Scientist: A binder phenylalanine nestles among leucine, lysine and phenylalanine side chains of our target, an HTH arsR-type domain-containing protein from Bacillaceae.

The target is: MVNLYKLLADPTRKKILSLTAKREYTQKELVSSFDMSQPGIKKHIDMLIDEKLLLIRREGKYNYYRLNQSLFEKEAIQAKKEINHILKSKLDRLNDFLEEE

The starting minibinder is: SRTARILAEVKKVFDNPVLTSALKFIIKPPGKSESEDYEIFQKALKNPNDKKRLEEELEILKERFKKAPEEDKVDIAEYILEIAEKIIELEQ

Here is the predicted structure of the unmutated complex.
Amino acid sequence: MVNLYKLLADPTRKKILSLTAKREYTQKELVSSFDMSQPGIKKHIDMLIDEKLLLIRREGKYNYYRLNQSLFEKEAIQAKKEINHILKSKLDRLNDFLEEE
Amino acid sequence: SRTARILAEVKKVFDNPVLTSALKFIIKPPGKSESEDYEIFQKALKNPNDKKRLEEELEILKERFKKAPEEDKVDIAEYILEIAEKIIELEQ
């Protein structure tokens, strides 16, 4: 998977994940939730499906999209570890500040 | 103020807006979180205009940051940032 925090840098992708965490959405419902072109939204949906962060469930003629909760939680743990590593010296300095209080 | 000094120091941790934006989404997931530190943070936000309550929760989070395993410190630092910002906002 590409780095989760890079995927989350885009506010459109964050909103798609937030919506689909709460319930399943059709493509029409997702497109209607944004003030941008349908091809633009489709590009973001396709990126998230390619990374398996969105799941598709087919029922009749409709596709339903939902957050892959288990994968998101797993990748979030890994992304947090990477962020901690990047920020270690800054976190250590904050710790020193708080200890001296 | 003491909270203003804490806010200034914790902001130094989060000077990269891309990392900060992603982190906020990761540690406040749209799903369920069972983290004790997240629950302290959520409890503080139930009364966001109660400065005394926010200061009490901030003190709890500061102590937890100092004792936390290294891999949990960034979560708590983000919670400290958000609560400190709320307190300063109420002082304005």

Colleague: Every structure and outcome here comes from computation, with nothing measured at the bench. Each trial makes substitutions in the template, the best binder so far.

Scientist: Would Leu19Ile+Glu70Gln leave binding unaffected?

Colleague: Yes, essentially, in the prediction. Binder residue 19, in helix 2, shifts from target Tyr5 to Ile83. In helix 5, Gln70 gives up a salt bridge to target Lys88 but removes a like charge near Asp92, effects that may cancel.

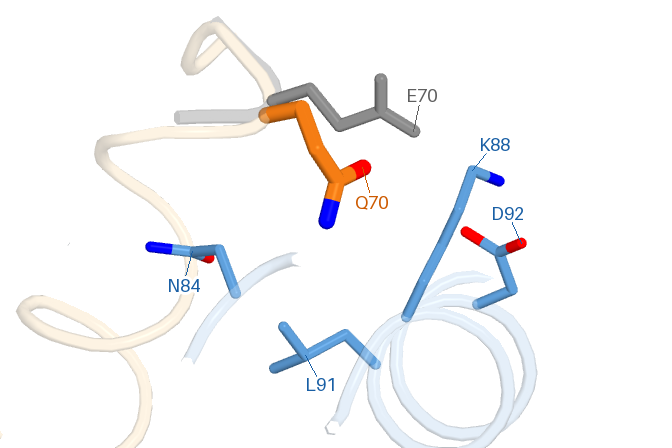
Glu70Gln, old side chain gray and new orange, with target Asn84, Lys88, Leu91 and Asp92 in blue. Each close-up shows one of several predicted models, with close polar atoms joined by dashes; the text goes by what most predictions agree on, which may be fewer bonds.

Scientist: Does Leu19Asp+Ala22Ile+Glu70Pro+Val74Glu do anything to binding?

Colleague: Yes, it weakens predicted binding. Ile22 keeps the contact with target Tyr5, but Asp19 loses it, Pro70 forfeits the salt bridge, and Glu74 only grazes the target. Putting charges where hydrophobic residues pack may be the cost.

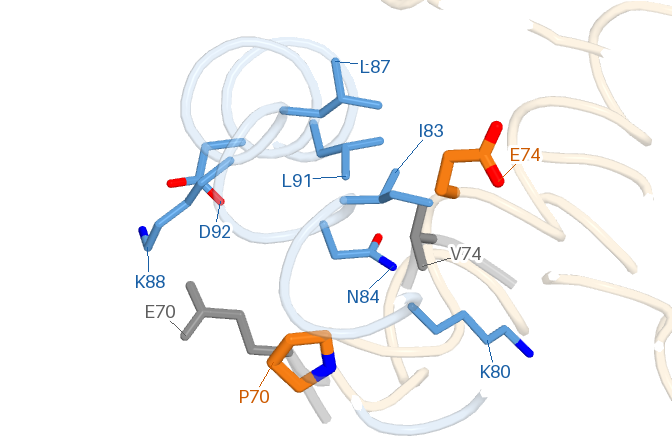
Val74Glu+Glu70Pro with target Lys80, Ile83, Asn84, Leu87, Lys88, Leu91 and Asp92.

Scientist: What happens with Lys12Glu+Phe25Tyr+Glu70Leu+Glu71Gln?

Colleague: Computed binding goes down. Tyr25, in helix 2, gains a hydrogen bond to target Ser18 but loses Leu17, and Leu70 replaces a salt bridge with packing. Either could matter, while binder positions 12 and 71 keep their contacts.

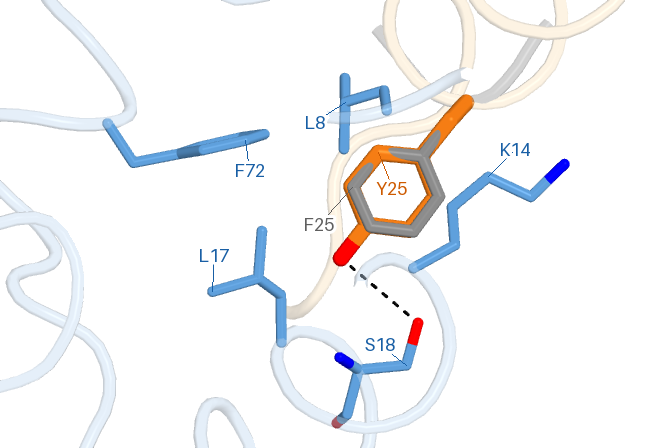
Phe25Tyr with target Leu8, Lys14, Leu17, Ser18 and Phe72.

Scientist: Is binding unaffected by Pro30Leu?

Colleague: Yes, it is modelled as about equal. This helix 2 residue keeps target Ala21 and trades Ser18 for Leu67, Phe72 and a backbone hydrogen bond to Gln69. New contacts need not bring a gain.

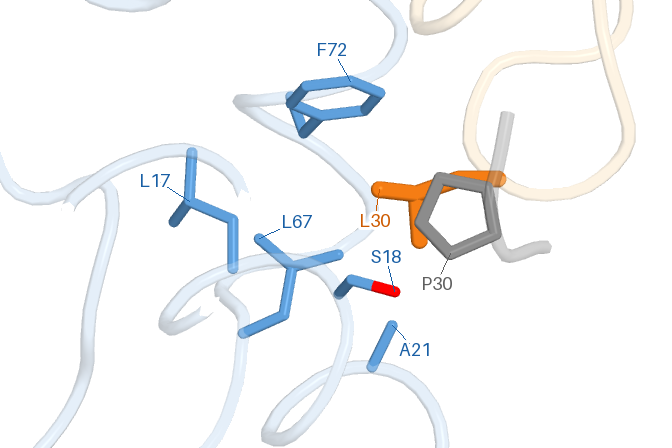
Pro30Leu with target Leu17, Ser18, Ala21, Leu67 and Phe72.

Scientist: Does Glu71Thr do anything at all?

Colleague: Not really, it is predicted to be neutral. The backbone hydrogen bond to target Asn84 persists, apparently indifferent to this side-chain swap.

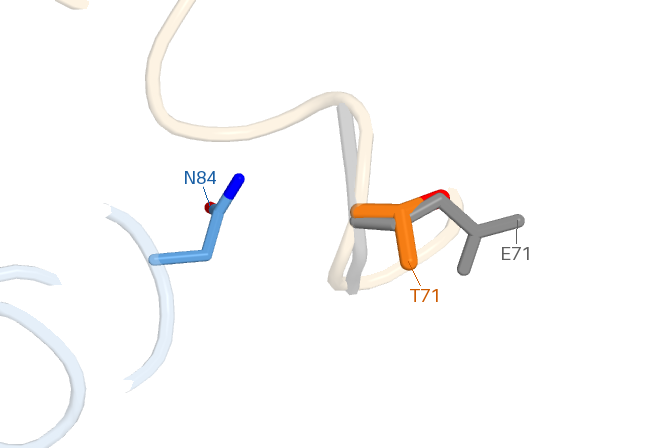
Glu71Thr with target Asn84.

Scientist: What happens in the Asp75Glu variant?

Colleague: Predicted binding goes up, and this becomes the template. Glu75, in helix 5, stops packing against target Lys80 but keeps their salt bridge. Binder Asp72 now pairs with that lysine too, and binder Ile26 reaches target Ala79. The longer side chain may let the helices settle better.

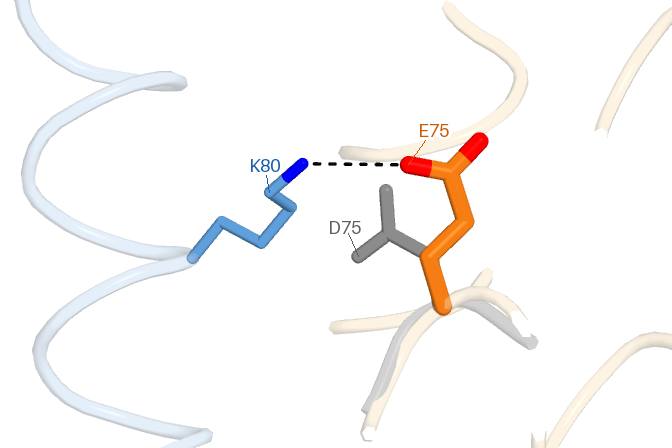
Asp75Glu with target Lys80.

Scientist: Would Leu23Glu+Ile27Thr leave binding as it is?

Colleague: No, modelled binding drops sharply. Glu23 puts a charge against target Tyr5 and Ile83, and Thr27 loses the packing against target Lys80. Binder Asp15 also loses its salt bridge to target Lys90. This face of helix 2 probably needs to stay nonpolar.

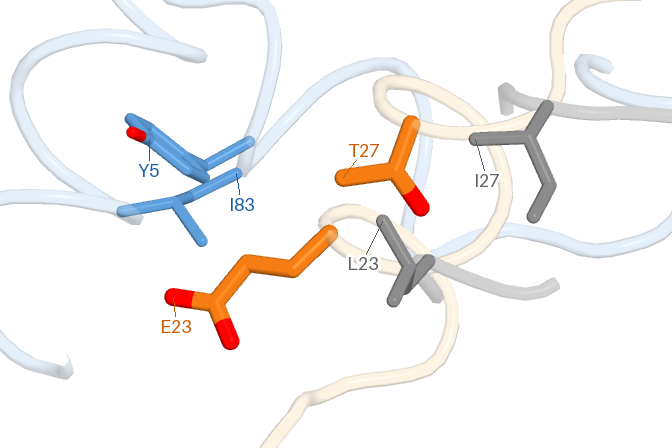
Leu23Glu+Ile27Thr with target Tyr5 and Ile83, the old binder laid onto the new pose.

Scientist: Does Thr3Ile+Leu19Ile+Glu70Lys+Val74Glu affect binding?

Colleague: Yes, it is predicted to weaken greatly. Binder residue 3 has no steady contact either way, but Ile19 loses firm packing on target Tyr5, Ile83 and Leu87. Lys70 leaves target Lys88, and Glu74 leaves target Leu91. Val74Glu recurs in a weaker design, which is suggestive without isolating it.

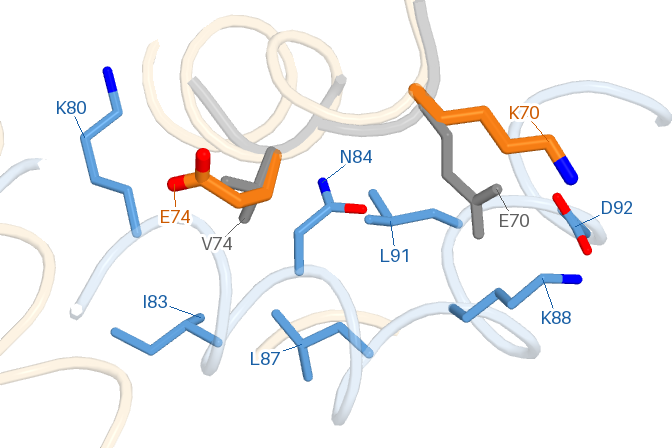
Val74Glu+Glu70Lys with target Lys80, Ile83, Asn84, Leu87, Lys88, Leu91 and Asp92.

Scientist: What becomes of binding with Glu9Pro?

Colleague: It is expected to fall steeply. Glu9 rests against target Phe97, whereas the variant cannot be placed reliably. Proline lacks the backbone hydrogen a helix needs, so it may disrupt helix 1.

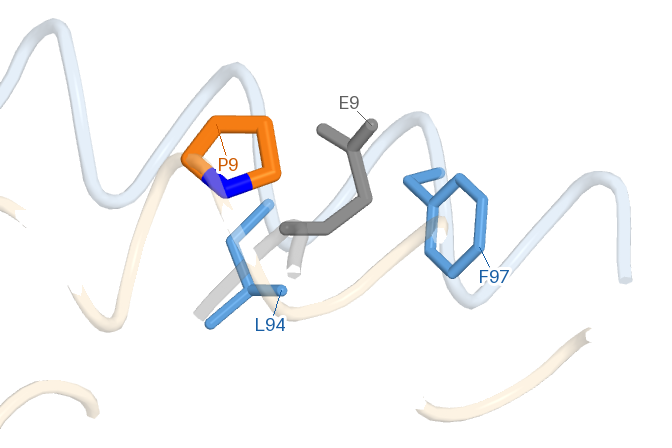
Glu9Pro laid onto the template's pose, with target Leu94 and Phe97.

Scientist: Is it true that Val10Ile leaves binding unaffected?

Colleague: Yes, essentially, as modelled. Both side chains pack against target Leu94, so the extra carbon seems merely tolerated.

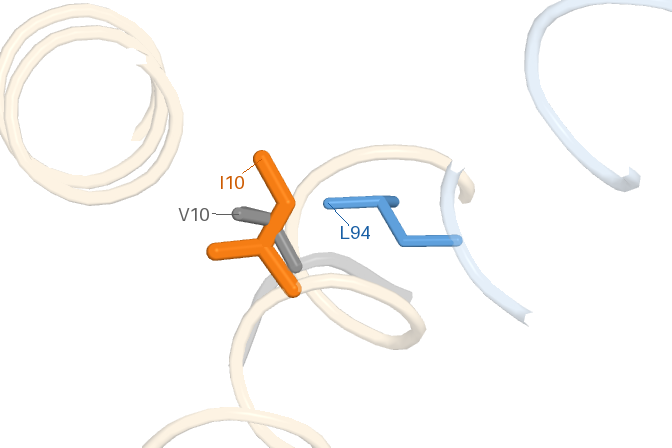
Val10Ile with target Leu94.

Scientist: Does Phe25Glu+Lys73Thr+Val74Thr+Ala77Leu change anything?

Colleague: Yes, predicted binding is far weaker. In the template, Phe25 sits in the target's Leu8, Leu17 and Phe72 patch, Lys73 hydrogen-bonds to target Asn95, and Val74 packs against target Leu91, which Ala77 brushes. The variant has no dependable arrangement, so its contacts cannot apportion blame.

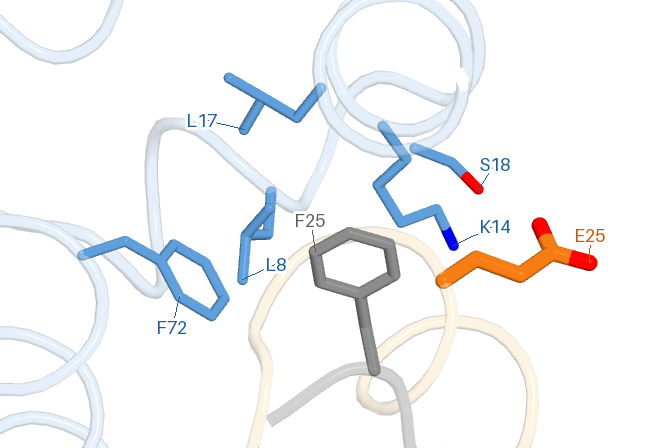
Phe25Glu laid onto the template's pose, with target Leu8, Lys14, Leu17, Ser18 and Phe72.

Scientist: What happens with Arg5Leu+Ala22Leu+Glu71Gln+Lys73Val?

Colleague: Modelled binding goes down. Leu22 adds target Leu8 and Ile83, but binder Val18 and Leu19 lose target Ala9 and Tyr5, perhaps through crowding. Val73 trades the hydrogen bond to target Asn95 for packing on Leu91. Binder positions 5 and 71 stay marginal.

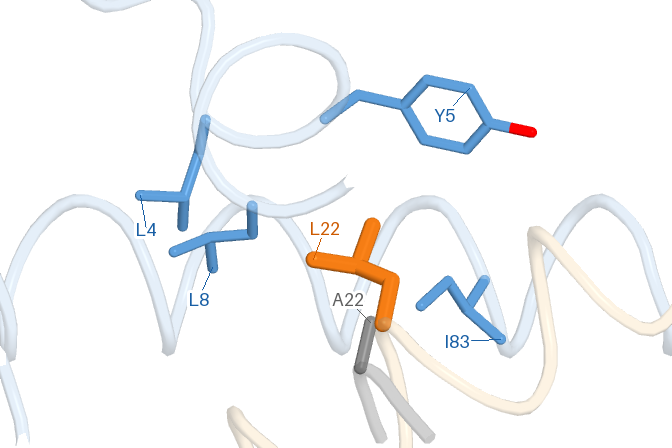
Ala22Leu with target Leu4, Tyr5, Leu8 and Ile83.

Scientist: Would Ile6Thr+Val18Ile+Ser21Leu+Glu70Arg leave binding unchanged?

Colleague: No, it drops in the prediction. Ile18 loses target Ala9, and Leu21, lacking a hydroxyl, has only a backbone hydrogen bond to target Lys14. Arg70 pairs with target Asp92 but approaches the like-charged Lys88. Thr6 swaps packing for a hydrogen bond to target Glu101. No single cause stands out.

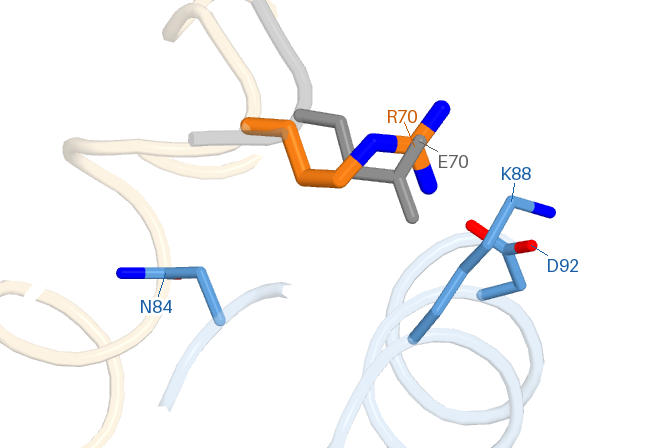
Glu70Arg with target Asn84, Lys88 and Asp92.

Scientist: Does Arg2His+Val74Ala do anything to binding?

Colleague: Yes, it strengthens predicted binding and becomes the template. His2, in helix 1, adds a hydrogen bond to target Glu101. Ala74 sheds packing but keeps its backbone hydrogen bond to target Asn84, and binder Lys73 gains one. A smaller residue may let helix 5 sit closer, though either substitution could be responsible.

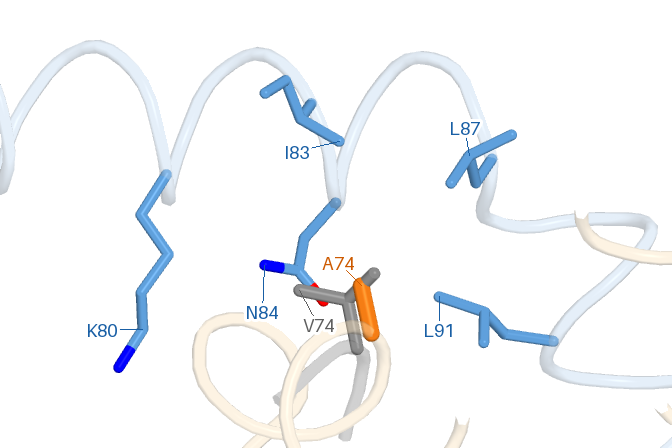
Val74Ala with target Lys80, Ile83, Asn84, Leu87 and Leu91.

Scientist: What happens with Phe25Glu alone?

Colleague: Computed binding goes down. Glu25 gains a salt bridge to target Lys14 but loses Leu17 and Phe72, and binder Ser21 loses its hydrogen bond to that lysine. The charge pair apparently cannot replace the ring's packing.

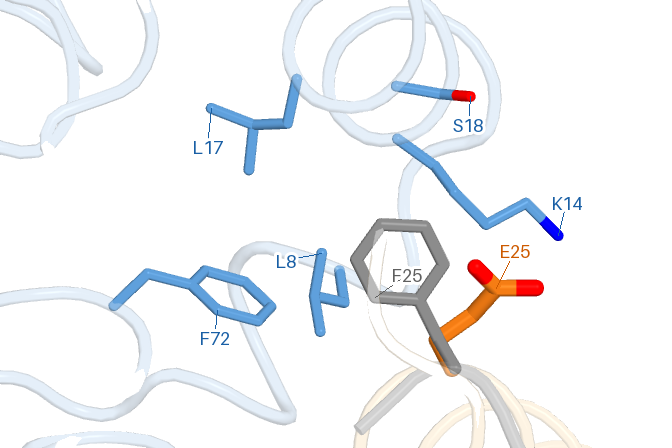
Phe25Glu with target Leu8, Lys14, Leu17, Ser18 and Phe72.

Scientist: Is binding unaffected by Phe14Ile+Pro30Val?

Colleague: No, it is predicted to drop. Ile14, in a loop, loses target Leu87, and binder Leu19 slips off target Ile83 and Leu87. Val30 keeps target Phe72 but loses the backbone hydrogen bond to Gln69. Either site could account for it.

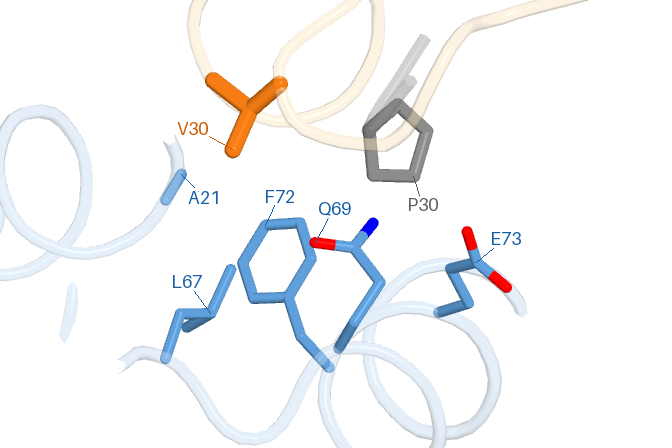
Pro30Val with target Ala21, Leu67, Gln69, Phe72 and Glu73.

Scientist: Does Ala22Ile+Pro29Met+Pro30Leu+Glu70Gln make a difference?

Colleague: Yes, modelled binding strengthens, making this the template. Ile22 adds target Leu8 to Tyr5. Met29 reaches target Ser18 and Phe72, where proline has no steady contact, and Leu30 moves onto target Glu73, Ala76 and Ile77. Gln70 trades its charge interactions for a hydrogen bond to target Asn84's backbone. Removing both prolines may steady helix 2 and broaden its packing. Only Pro29Met is untried elsewhere, but the credit belongs to the combination.

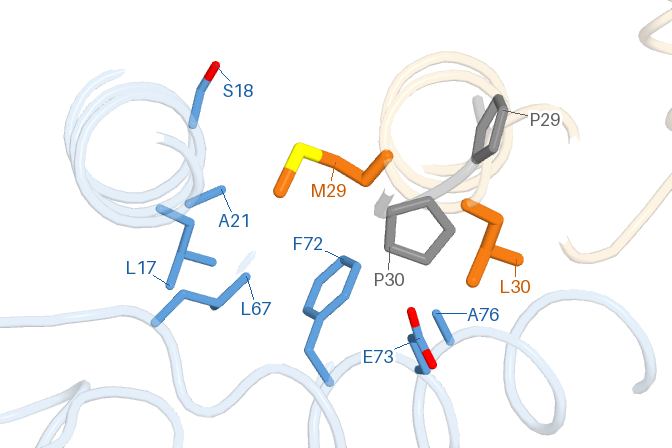
Pro30Leu+Pro29Met with target Leu17, Ser18, Ala21, Leu67, Phe72, Glu73 and Ala76.

Scientist: What happens in the Ile6Gln variant?

Colleague: Predicted binding stays put, and so does the template. Gln6 turns a glancing contact with target Glu101 into packing and a hydrogen bond, perhaps worth little at a chain end.

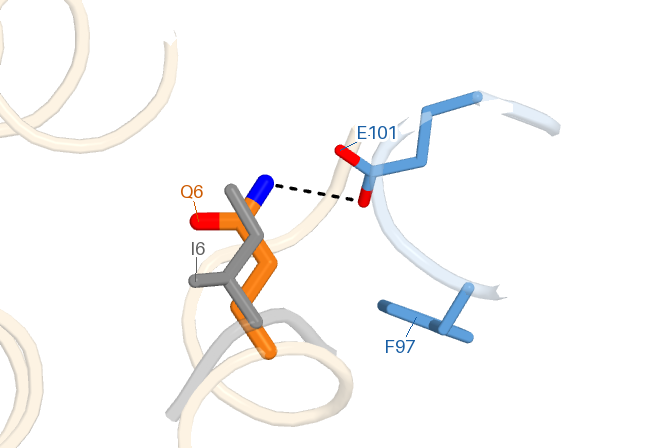
Ile6Gln with target Phe97 and Glu101.

Scientist: Which design comes out best?

Colleague: The one carrying Arg2His+Ala22Ile+Pro29Met+Pro30Leu+Glu70Gln+Val74Ala+Asp75Glu. It is predicted to bind far better than the start, with a confidently modelled interface.

Its sequence is: SHTARILAEVKKVFDNPVLTSILKFIIKMLGKSESEDYEIFQKALKNPNDKKRLEEELEILKERFKKAPQEDKAEIAEYILEIAEKIIELEQ

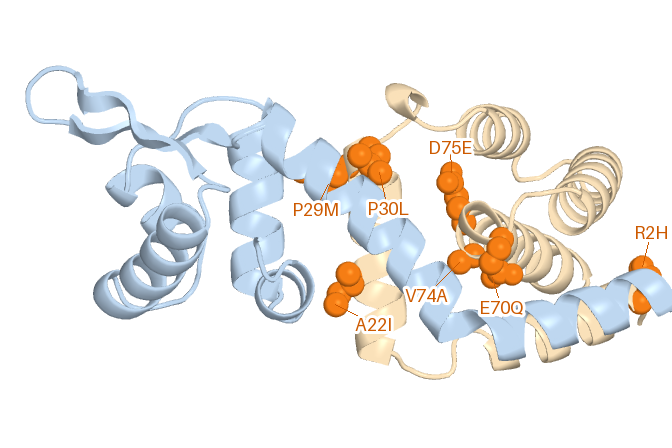
The final complex, target pale blue and binder pale orange, with side chains that differ from the start as orange spheres.

Scientist: So what does this target want from a binder?

Colleague: The predictions favor a nonpolar face on binder helix 2: Phe25 against target Leu8, Leu17 and Phe72, flanked by the binder's Leu19, Ile22, Leu23, Ile26, Met29 and Leu30. Binder Val10, Val13 and Phe65 cover the target's patch around Leu94, though the latter two are untested. On helix 5, they favor Glu75 opposite target Lys80 and, less certainly, a small Ala74 and neutral Gln70 beside target Asn84. They disfavor proline at binder position 9 and glutamate at 25. Judging only from combined substitutions, they also argue against acidic residues at binder positions 19, 23 and 74.